# Design review: a minibinder against a bacterial DUF192 domain-containing protein

The target is a bacterial DUF192 domain-containing protein.

Target sequence: MHTSILKKGDQILVTKVRIAKTFFERFSGLMGQKQITIEDVLVFPKCNSVHTFFMRISIDVIFVSAQGVVTQVFSNLNPWRLLLPQKKAAHCIEMPSDEASKMGISIGDSLSCEGVF

Starting binder sequence: MAFFFDFPDDELSSEELLEFIKAFAEVMKELVEKFGFSPDEIERALSGMFFELLNRGVSEEEAVESVNYVAKVLGISEERVERMIAEARRAYRQ

Predicted complex (target, then binder):
Amino acid sequence: MHTSILKKGDQILVTKVRIAKTFFERFSGLMGQKQITIEDVLVFPKCNSVHTFFMRISIDVIFVSAQGVVTQVFSNLNPWRLLLPQKKAAHCIEMPSDEASKMGISIGDSLSCEGVF
Amino acid sequence: MAFFFDFPDDELSSEELLEFIKAFAEVMKELVEKFGFSPDEIERALSGMFFELLNRGVSEEEAVESVNYVAKVLGISEERVERMIAEARRAYRQ
């Protein structure tokens, strides 16, 4: 799986963030996992709608604009949910629950993911 | 799972909804084929979809049509879908 660096401004958040590129990677996401850590943070290029069907755990979901500006933060999104297309969202990031808060990610923040946004 | 749809407003037109539901149904079909999810698991996912559509402001009639469309693509019997919708309606109205 391809990897990149996820930053908030100059602050490195994840040194090897995973990028979901293949059809299977994009559809499966973090399905089936009973525990995830910062090593499991996953970026979905060109994504404004996600689902958590068949998930075993809650996750944080962050949407960013094409320029990397945070447009929505869904904290502790439970399994069996569908987020319909989010306005202004161009990319999505999935993280462990509460990780977005720990990283200080808020709507309006400027994030970057080398080679993606 | 990752979709991208350029819908200009928060409200979904009937055409935009159908476009999304058709794409969603094909994705769900692929997941079910690859992972072999049970009818009960699929119904739970469909119930979740029903609630999200209603919460987005989709009419109950269109939400039912959408659930029926996806269920048909996934091969869920009409009897199971009707029961699931009836239960979801009761839960939503409470």

All structures and outcomes here are computed predictions, and none comes from an experiment.

## Round 1: M1Q+F3Y+F20Q+R56Y

M1Q+F3Y+F20Q+R56Y scores below the starting design, which remains the parent. In that design, binder Met1 lies against target Phe27 and His51, binder Phe20 against target Leu82, Leu84 and Pro85, and binder Arg56 against target Leu84. Placing polar glutamines on largely hydrophobic surfaces may be costly. However, the variant cannot be reliably positioned on the target, so its contacts are unknown and no single replacement can be blamed.

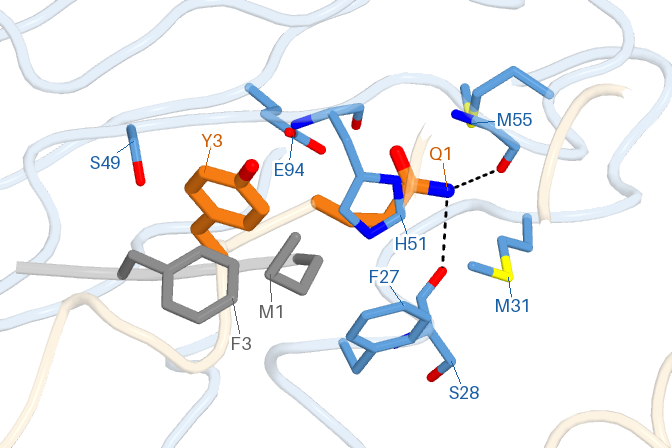
M1Q and F3Y, with old side chains in gray, new ones in orange and target residues, including Phe27, Ser49 and His51, in blue. Each close-up shows one of several predicted models, with close polar atoms joined by dashes; only those that persist from model to model count as bonds in the text.

## Round 2: F3L+P8A+V27D+E41D

F3L+P8A+V27D+E41D is computed to be favorable and becomes the parent. Binder Leu3 keeps the main-chain hydrogen bonds to target Asn48 and Ser49, which need no aromatic ring. Binder Asp27 touches target Phe27 as valine does, and binder Ala8 has no steady partner. The shorter Asp41 of the binder settles against target Phe54 and Trp80, which glutamate only grazes, and binder Glu30 gains contact with target Phe27. Closer seating of the helices may explain the gain, but the four effects cannot be separated.

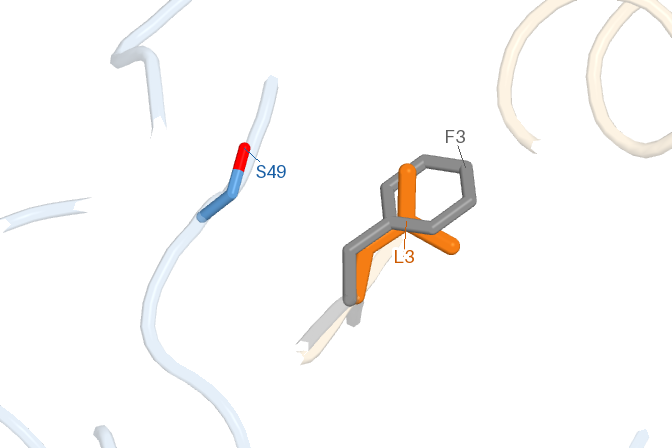
F3L beside target Ser49.

## Round 3: F20W

F20W is predicted to be deleterious and is dropped. Tryptophan in the binder's first helix meets the same target residues as phenylalanine: Leu82, Leu84 and Pro85. Elsewhere, binder Leu12 reaches target Pro85, while binder Glu30 leaves target Phe27. The larger ring finds no new partner and may shift the helix to make room for itself.

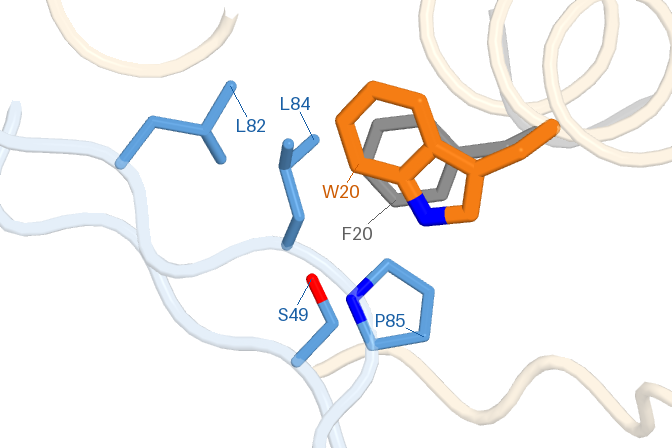
F20W among target Ser49, Leu82, Leu84 and Pro85.

## Round 4: M28T+F37N

The pair M28T+F37N is predicted to be neutral, so the parent stands. Binder position 28 moves from target Phe53 and Phe54 to target His51, and binder position 37 gives up target Met31 and Phe54. Meanwhile, binder Val32 reaches target Phe54, and binder Leu3 and Phe20 pack against target Ser49. This repacking may offset the losses, which include a salt bridge between binder Asp10 and target Lys87.

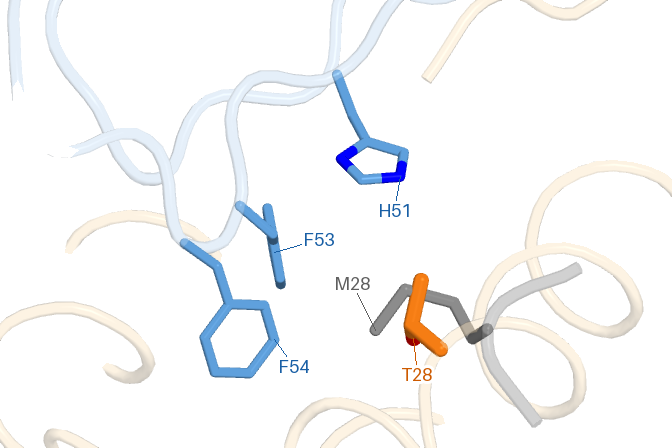
M28T with target His51, Phe53 and Phe54.

## Round 5: R56Q

R56Q outperforms the parent in silico and is carried forward. Arg56, in the binder's second helix, rests on target Leu84 and hydrogen-bonds to the backbone of target Pro85. Glutamine keeps that packing but bonds to the backbone of target Leu82 and Leu84 instead. Its amide can both donate and accept hydrogen bonds, which probably suits this exposed main chain. The gain comes even though binder Phe20 and Met49 lose contact with target Leu82.

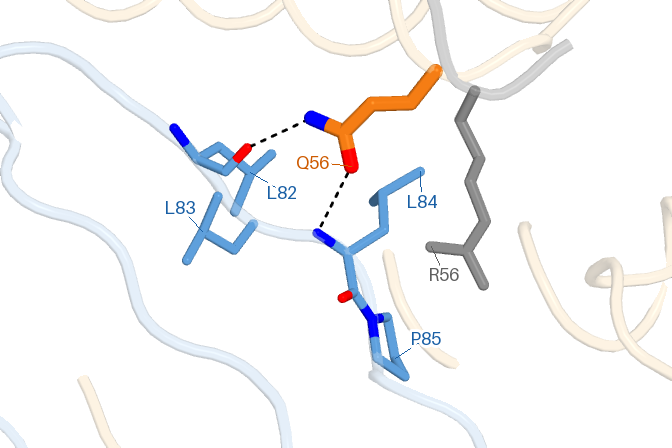
R56Q alongside target Leu82, Leu83, Leu84 and Pro85.

## Round 6: L12M+F35N+F37M+A45G

L12M+F35N+F37M+A45G is predicted to be severely damaging and is discarded. Binder Met12 keeps the contact with target Pro85. Binder positions 35 and 37 both lose target Met31, with asparagine turning to target Phe54 and methionine lying on target Phe54 and Trp80. Where binder Ala45 fits against target Phe53, Phe54 and Trp80, glycine hardly reaches the surface. Losing two aromatic rings and putting a flexible glycine in a helix are both plausible causes.

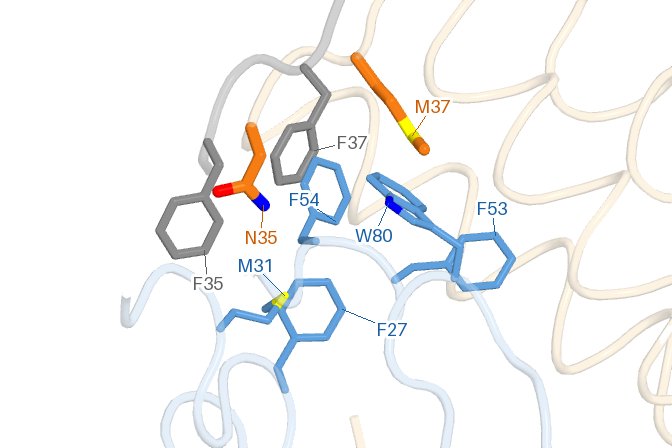
F37M and F35N near target Phe27, Met31, Phe53, Phe54 and Trp80.

## Round 7: A8G+F20I

With A8G+F20I, the design scores far below the parent and is not kept. Binder Ile20 holds target Leu84 and Pro85 but loses target Ser49. Binder position 8 has little contact either way, yet its loop neighbors Phe7 and Leu12 both come off target Pro85. Glycine may loosen that loop, or branched isoleucine may fit the helix poorly; the pair does not distinguish between these explanations.

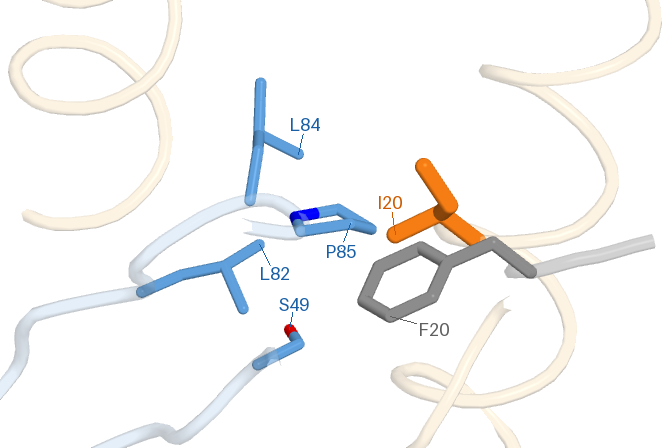
F20I facing target Ser49, Leu82, Leu84 and Pro85.

## Round 8: L3A+E52K

L3A+E52K is computed to be unfavorable, leaving the parent in place. Binder Ala3 retains the main-chain hydrogen bond to target Asn48 but loses the one to target Ser49. Binder Lys52 lies along target Leu82 and Leu84, without the salt bridge that glutamate makes to target Arg81. Reduced strand pairing could be responsible, as could a positive charge near that arginine.

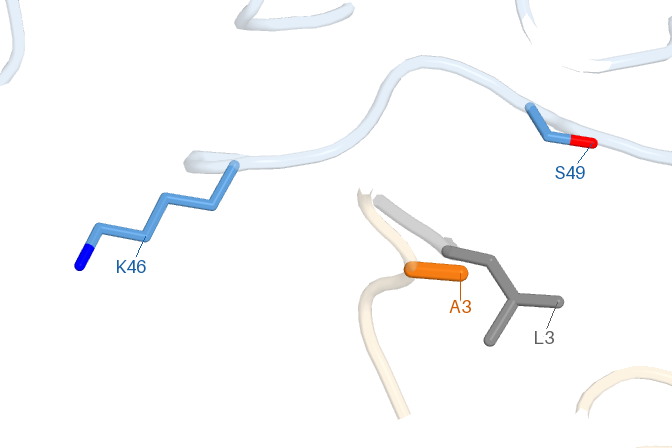
L3A with target Lys46 and Ser49.

## Round 9: F35Y

F35Y is predicted to be tolerated but offers no clear gain and is not adopted. Binder Tyr35 preserves the contact with target Met31 and adds one with target Phe27. The site appears to have room for the hydroxyl, which finds no hydrogen-bond partner on the target.

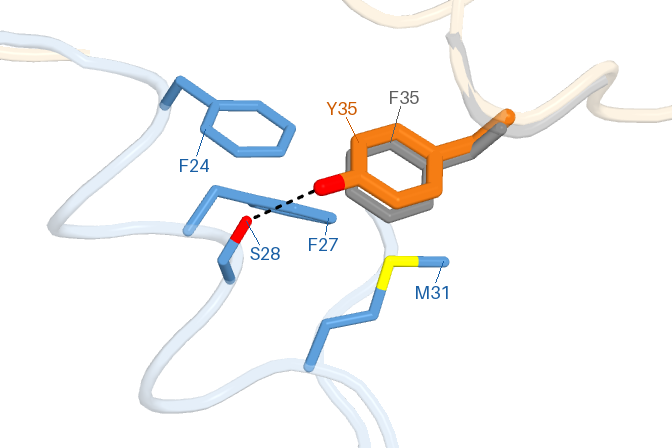
F35Y near target Phe24, Phe27, Ser28 and Met31.

## Round 10: F7L+A45Y

F7L+A45Y underperforms in silico by a wide margin and is dropped. Binder Phe7 spans target Pro85, Gln86 and Lys87, whereas leucine reaches only the proline. Binder Tyr45 touches target Phe53 and Trp80 but loses target Phe54, and the binder's Phe24 separates from target Phe53. A bulky ring in place of a methyl group may wedge the surfaces apart, although the reduced loop contact could also matter.

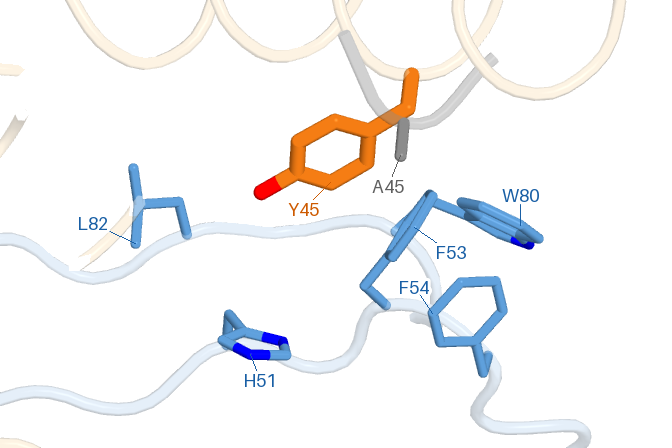
A45Y among target His51, Phe53, Phe54, Trp80 and Leu82.

## Round 11: A45I

The single replacement A45I scores below the parent, so alanine stays. Isoleucine contacts the same target residues, Phe53, Phe54 and Trp80, but its neighbors are disturbed: binder Met28 loses target Phe53 and Phe54, and binder Phe24 loses target His51. This supports the inference that extra bulk at position 45 holds the first helix away from the target's aromatic cluster.

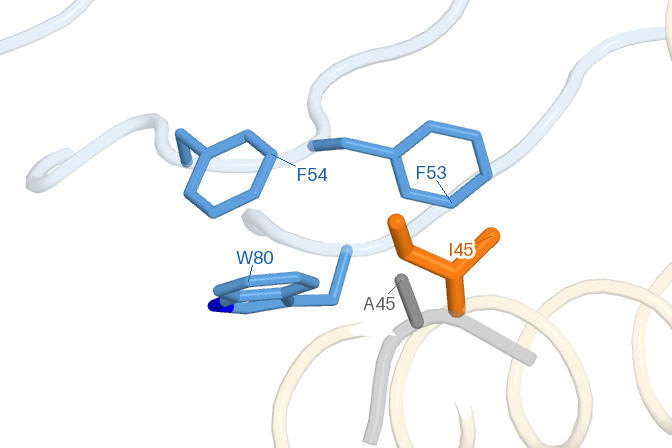
A45I against target Phe53, Phe54 and Trp80.

## Round 12: M28W

M28W is predicted to be damaging and is set aside. Methionine and tryptophan at this binder position both contact target Phe53 and Phe54, so the contacts do not explain the result. Since the smaller threonine is tolerated alongside F37N, a large, rigid ring may simply be harder to accommodate.

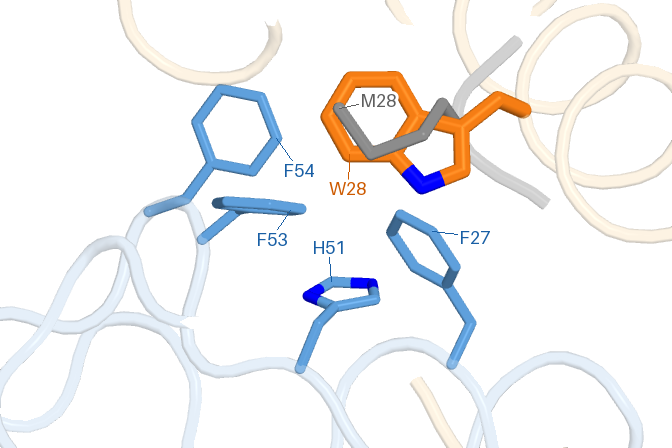
M28W with target Phe27, His51, Phe53 and Phe54.

## Round 13: Q56M

Q56M is computed to be strongly unfavorable, and the parent keeps glutamine. Binder Met56 still rests on target Leu84 but cannot reproduce the hydrogen bonds to the backbone of target Leu82 and Leu84. Because the two side chains are similar in size, the comparison points to the amide as the valuable feature.

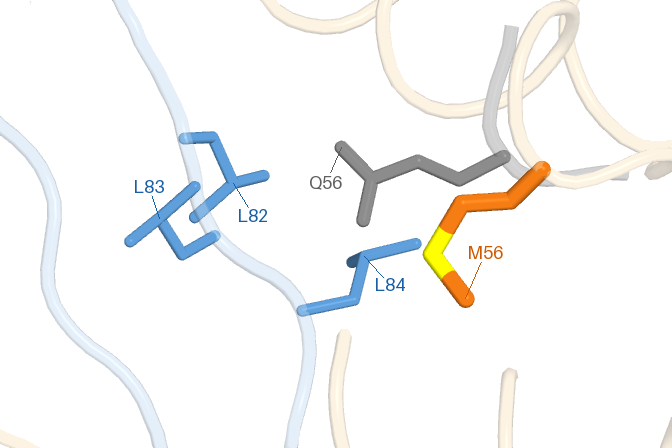
Q56M beside target Leu82, Leu83 and Leu84.

## Round 14: E52S

E52S is predicted to be beneficial and joins the parent. Binder Ser52 gives up the salt bridge and packing with target Arg81, stays against target Leu82, and adds a hydrogen bond to that leucine's backbone. Binder Phe20 regains target Leu82, binder Leu12 reaches target Leu84, and the backbone of binder Met1 gains a hydrogen bond to target His51. A short polar side chain seems to allow a closer fit that is worth more than the charge pair.

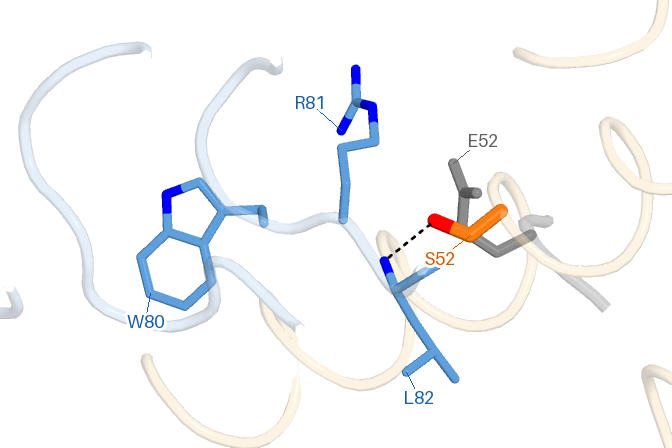
E52S next to target Trp80, Arg81 and Leu82.

## Round 15: F5Q+F20H+D41F+R44L

F5Q+F20H+D41F+R44L scores far below the parent and is discarded. Binder Gln5 keeps its backbone hydrogen bond to target Asn48 but loses target Pro85. Binder His20 hydrogen-bonds to target Ser49 while leaving target Leu82 and Leu84. Binder Phe41 only brushes target Phe54 and Trp80, and binder Leu44 touches target Trp80 as arginine does. Reduced hydrophobic coverage of the target's leucines and proline is a plausible cause, though no replacement is isolated.

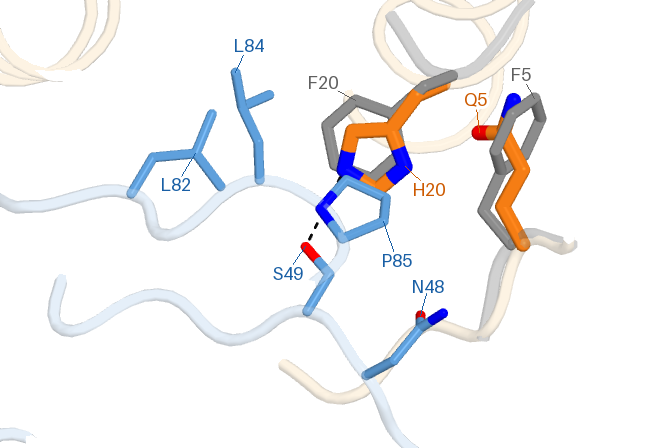
F20H and F5Q with target Asn48, Ser49, Leu82, Leu84 and Pro85.

## Round 16: M1G+F20V

M1G+F20V scores about level with the parent and is not carried forward. Binder Gly1 loses methionine's packing against target Phe27 and His51 but keeps the backbone hydrogen bonds to that histidine. Binder Val20 reaches only target Pro85. Binder Phe5 and Phe24 move onto target Ser49, the latter also meeting target Val50, which may compensate for the missing ring. In this setting, position 20 need not be aromatic.

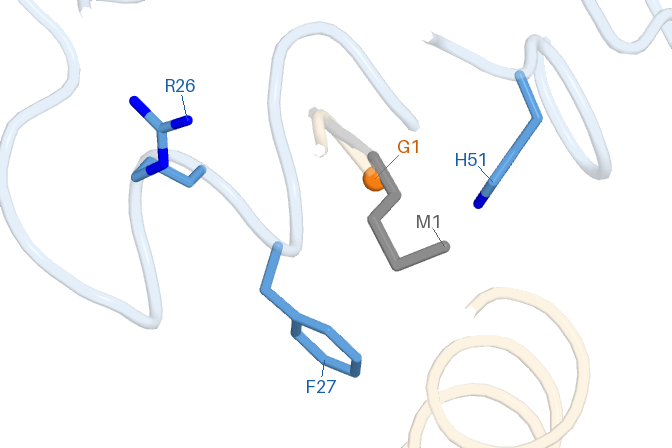
M1G near target Arg26, Phe27 and His51.

## Round 17: M1G+L31F

M1G+L31F is predicted to be advantageous and becomes the parent. Binder Gly1 again pairs with the main chain of target His51. Binder Leu31 contacts target Phe27, Met31 and Phe54, whereas phenylalanine spreads across target Phe24, Phe27, Ser28 and Met31. Binder Phe35 and Phe37 lose target Met31, and binder Lys34 loses target Phe24. The new ring may cover this patch better than those neighbors do, but neither replacement is tested alone, so the gain belongs to the pair.

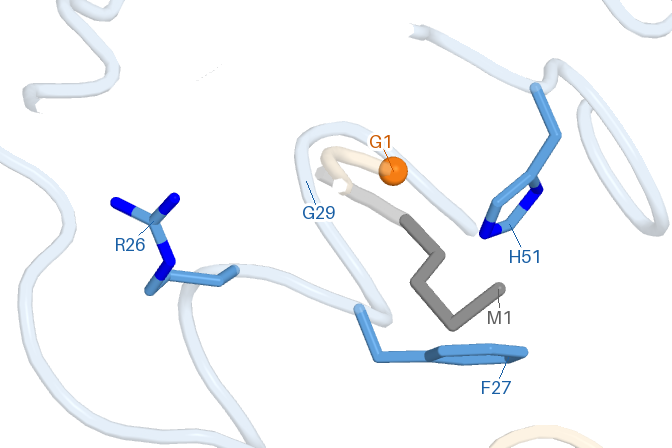
M1G with target Arg26, Phe27, Gly29 and His51.

## Round 18: F4N

F4N is predicted to be neutral, and phenylalanine is retained. Binder Asn4 stays against target Lys46 and Cys47 but loses target Asn48. Elsewhere, binder Leu3 gains target His51 and binder Lys34 regains target Phe24, while binder Phe7 leaves target Lys87. These shifts appear to balance, suggesting that this loop position can accept a polar residue.

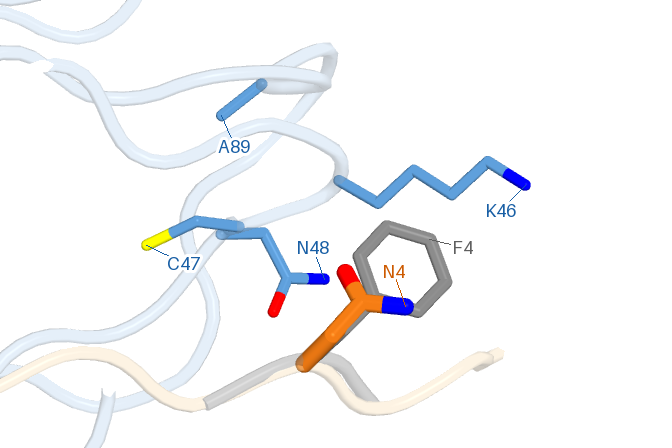
F4N beside target Lys46, Cys47, Asn48 and Ala89.

## The resulting design

The best design overall comes from round 17 and scores far above the start, with a confidently predicted interface. It carries M1G+F3L+P8A+V27D+L31F+E41D+E52S+R56Q.

Final binder sequence: GALFFDFADDELSSEELLEFIKAFAEDMKEFVEKFGFSPDDIERALSGMFFSLLNQGVSEEEAVESVNYVAKVLGISEERVERMIAEARRAYRQ

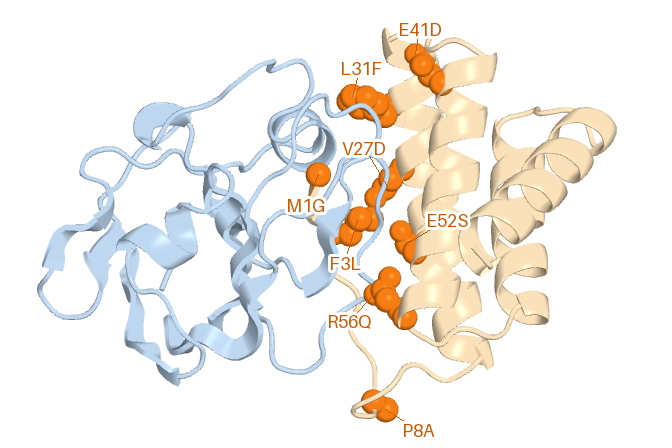
The whole final complex, with the target in pale blue, the binder in pale orange and side chains that differ from the start as orange spheres.

## What this target wants from a binder

The predictions most clearly favor hydrogen bonds to the exposed backbone of target Leu82 and Leu84. Binder Ser52 and Gln56 supply them, and each is supported by a single replacement. These neutral polar side chains are preferred to the original charged ones, and methionine is a very poor substitute at position 56.

On the target's aromatic surface, the predictions favor packing of carefully limited size. Alanine is the best residue tried at binder position 45, opposite target Phe53 and Trp80: isoleucine is unfavorable, and glycine and tyrosine each appear in strongly unfavorable combinations. Binder position 28 prefers methionine to tryptophan against target Phe53 and Phe54. Binder Phe31, introduced with Gly1, suits the patch around target Phe24, Phe27 and Met31, while binder position 35 accepts phenylalanine or tyrosine.

Around target Pro85, the favored designs keep a hydrophobic cover of binder Phe5, Phe7, Leu12 and Phe20. Tryptophan is best avoided at position 20. Glutamine, histidine and isoleucine there occur only in unfavorable combinations, yet valine is tolerated alongside M1G, so phenylalanine is a sound choice without being a strict requirement.

The binder's first strand works mainly through main-chain hydrogen bonds to target Arg26, Asn48, Ser49 and His51. The predictions favor preserving that pairing, which survives with glycine at position 1 and leucine at position 3 but is partly lost in the variant carrying alanine at position 3. The adjacent binder position 4 appears to leave more freedom.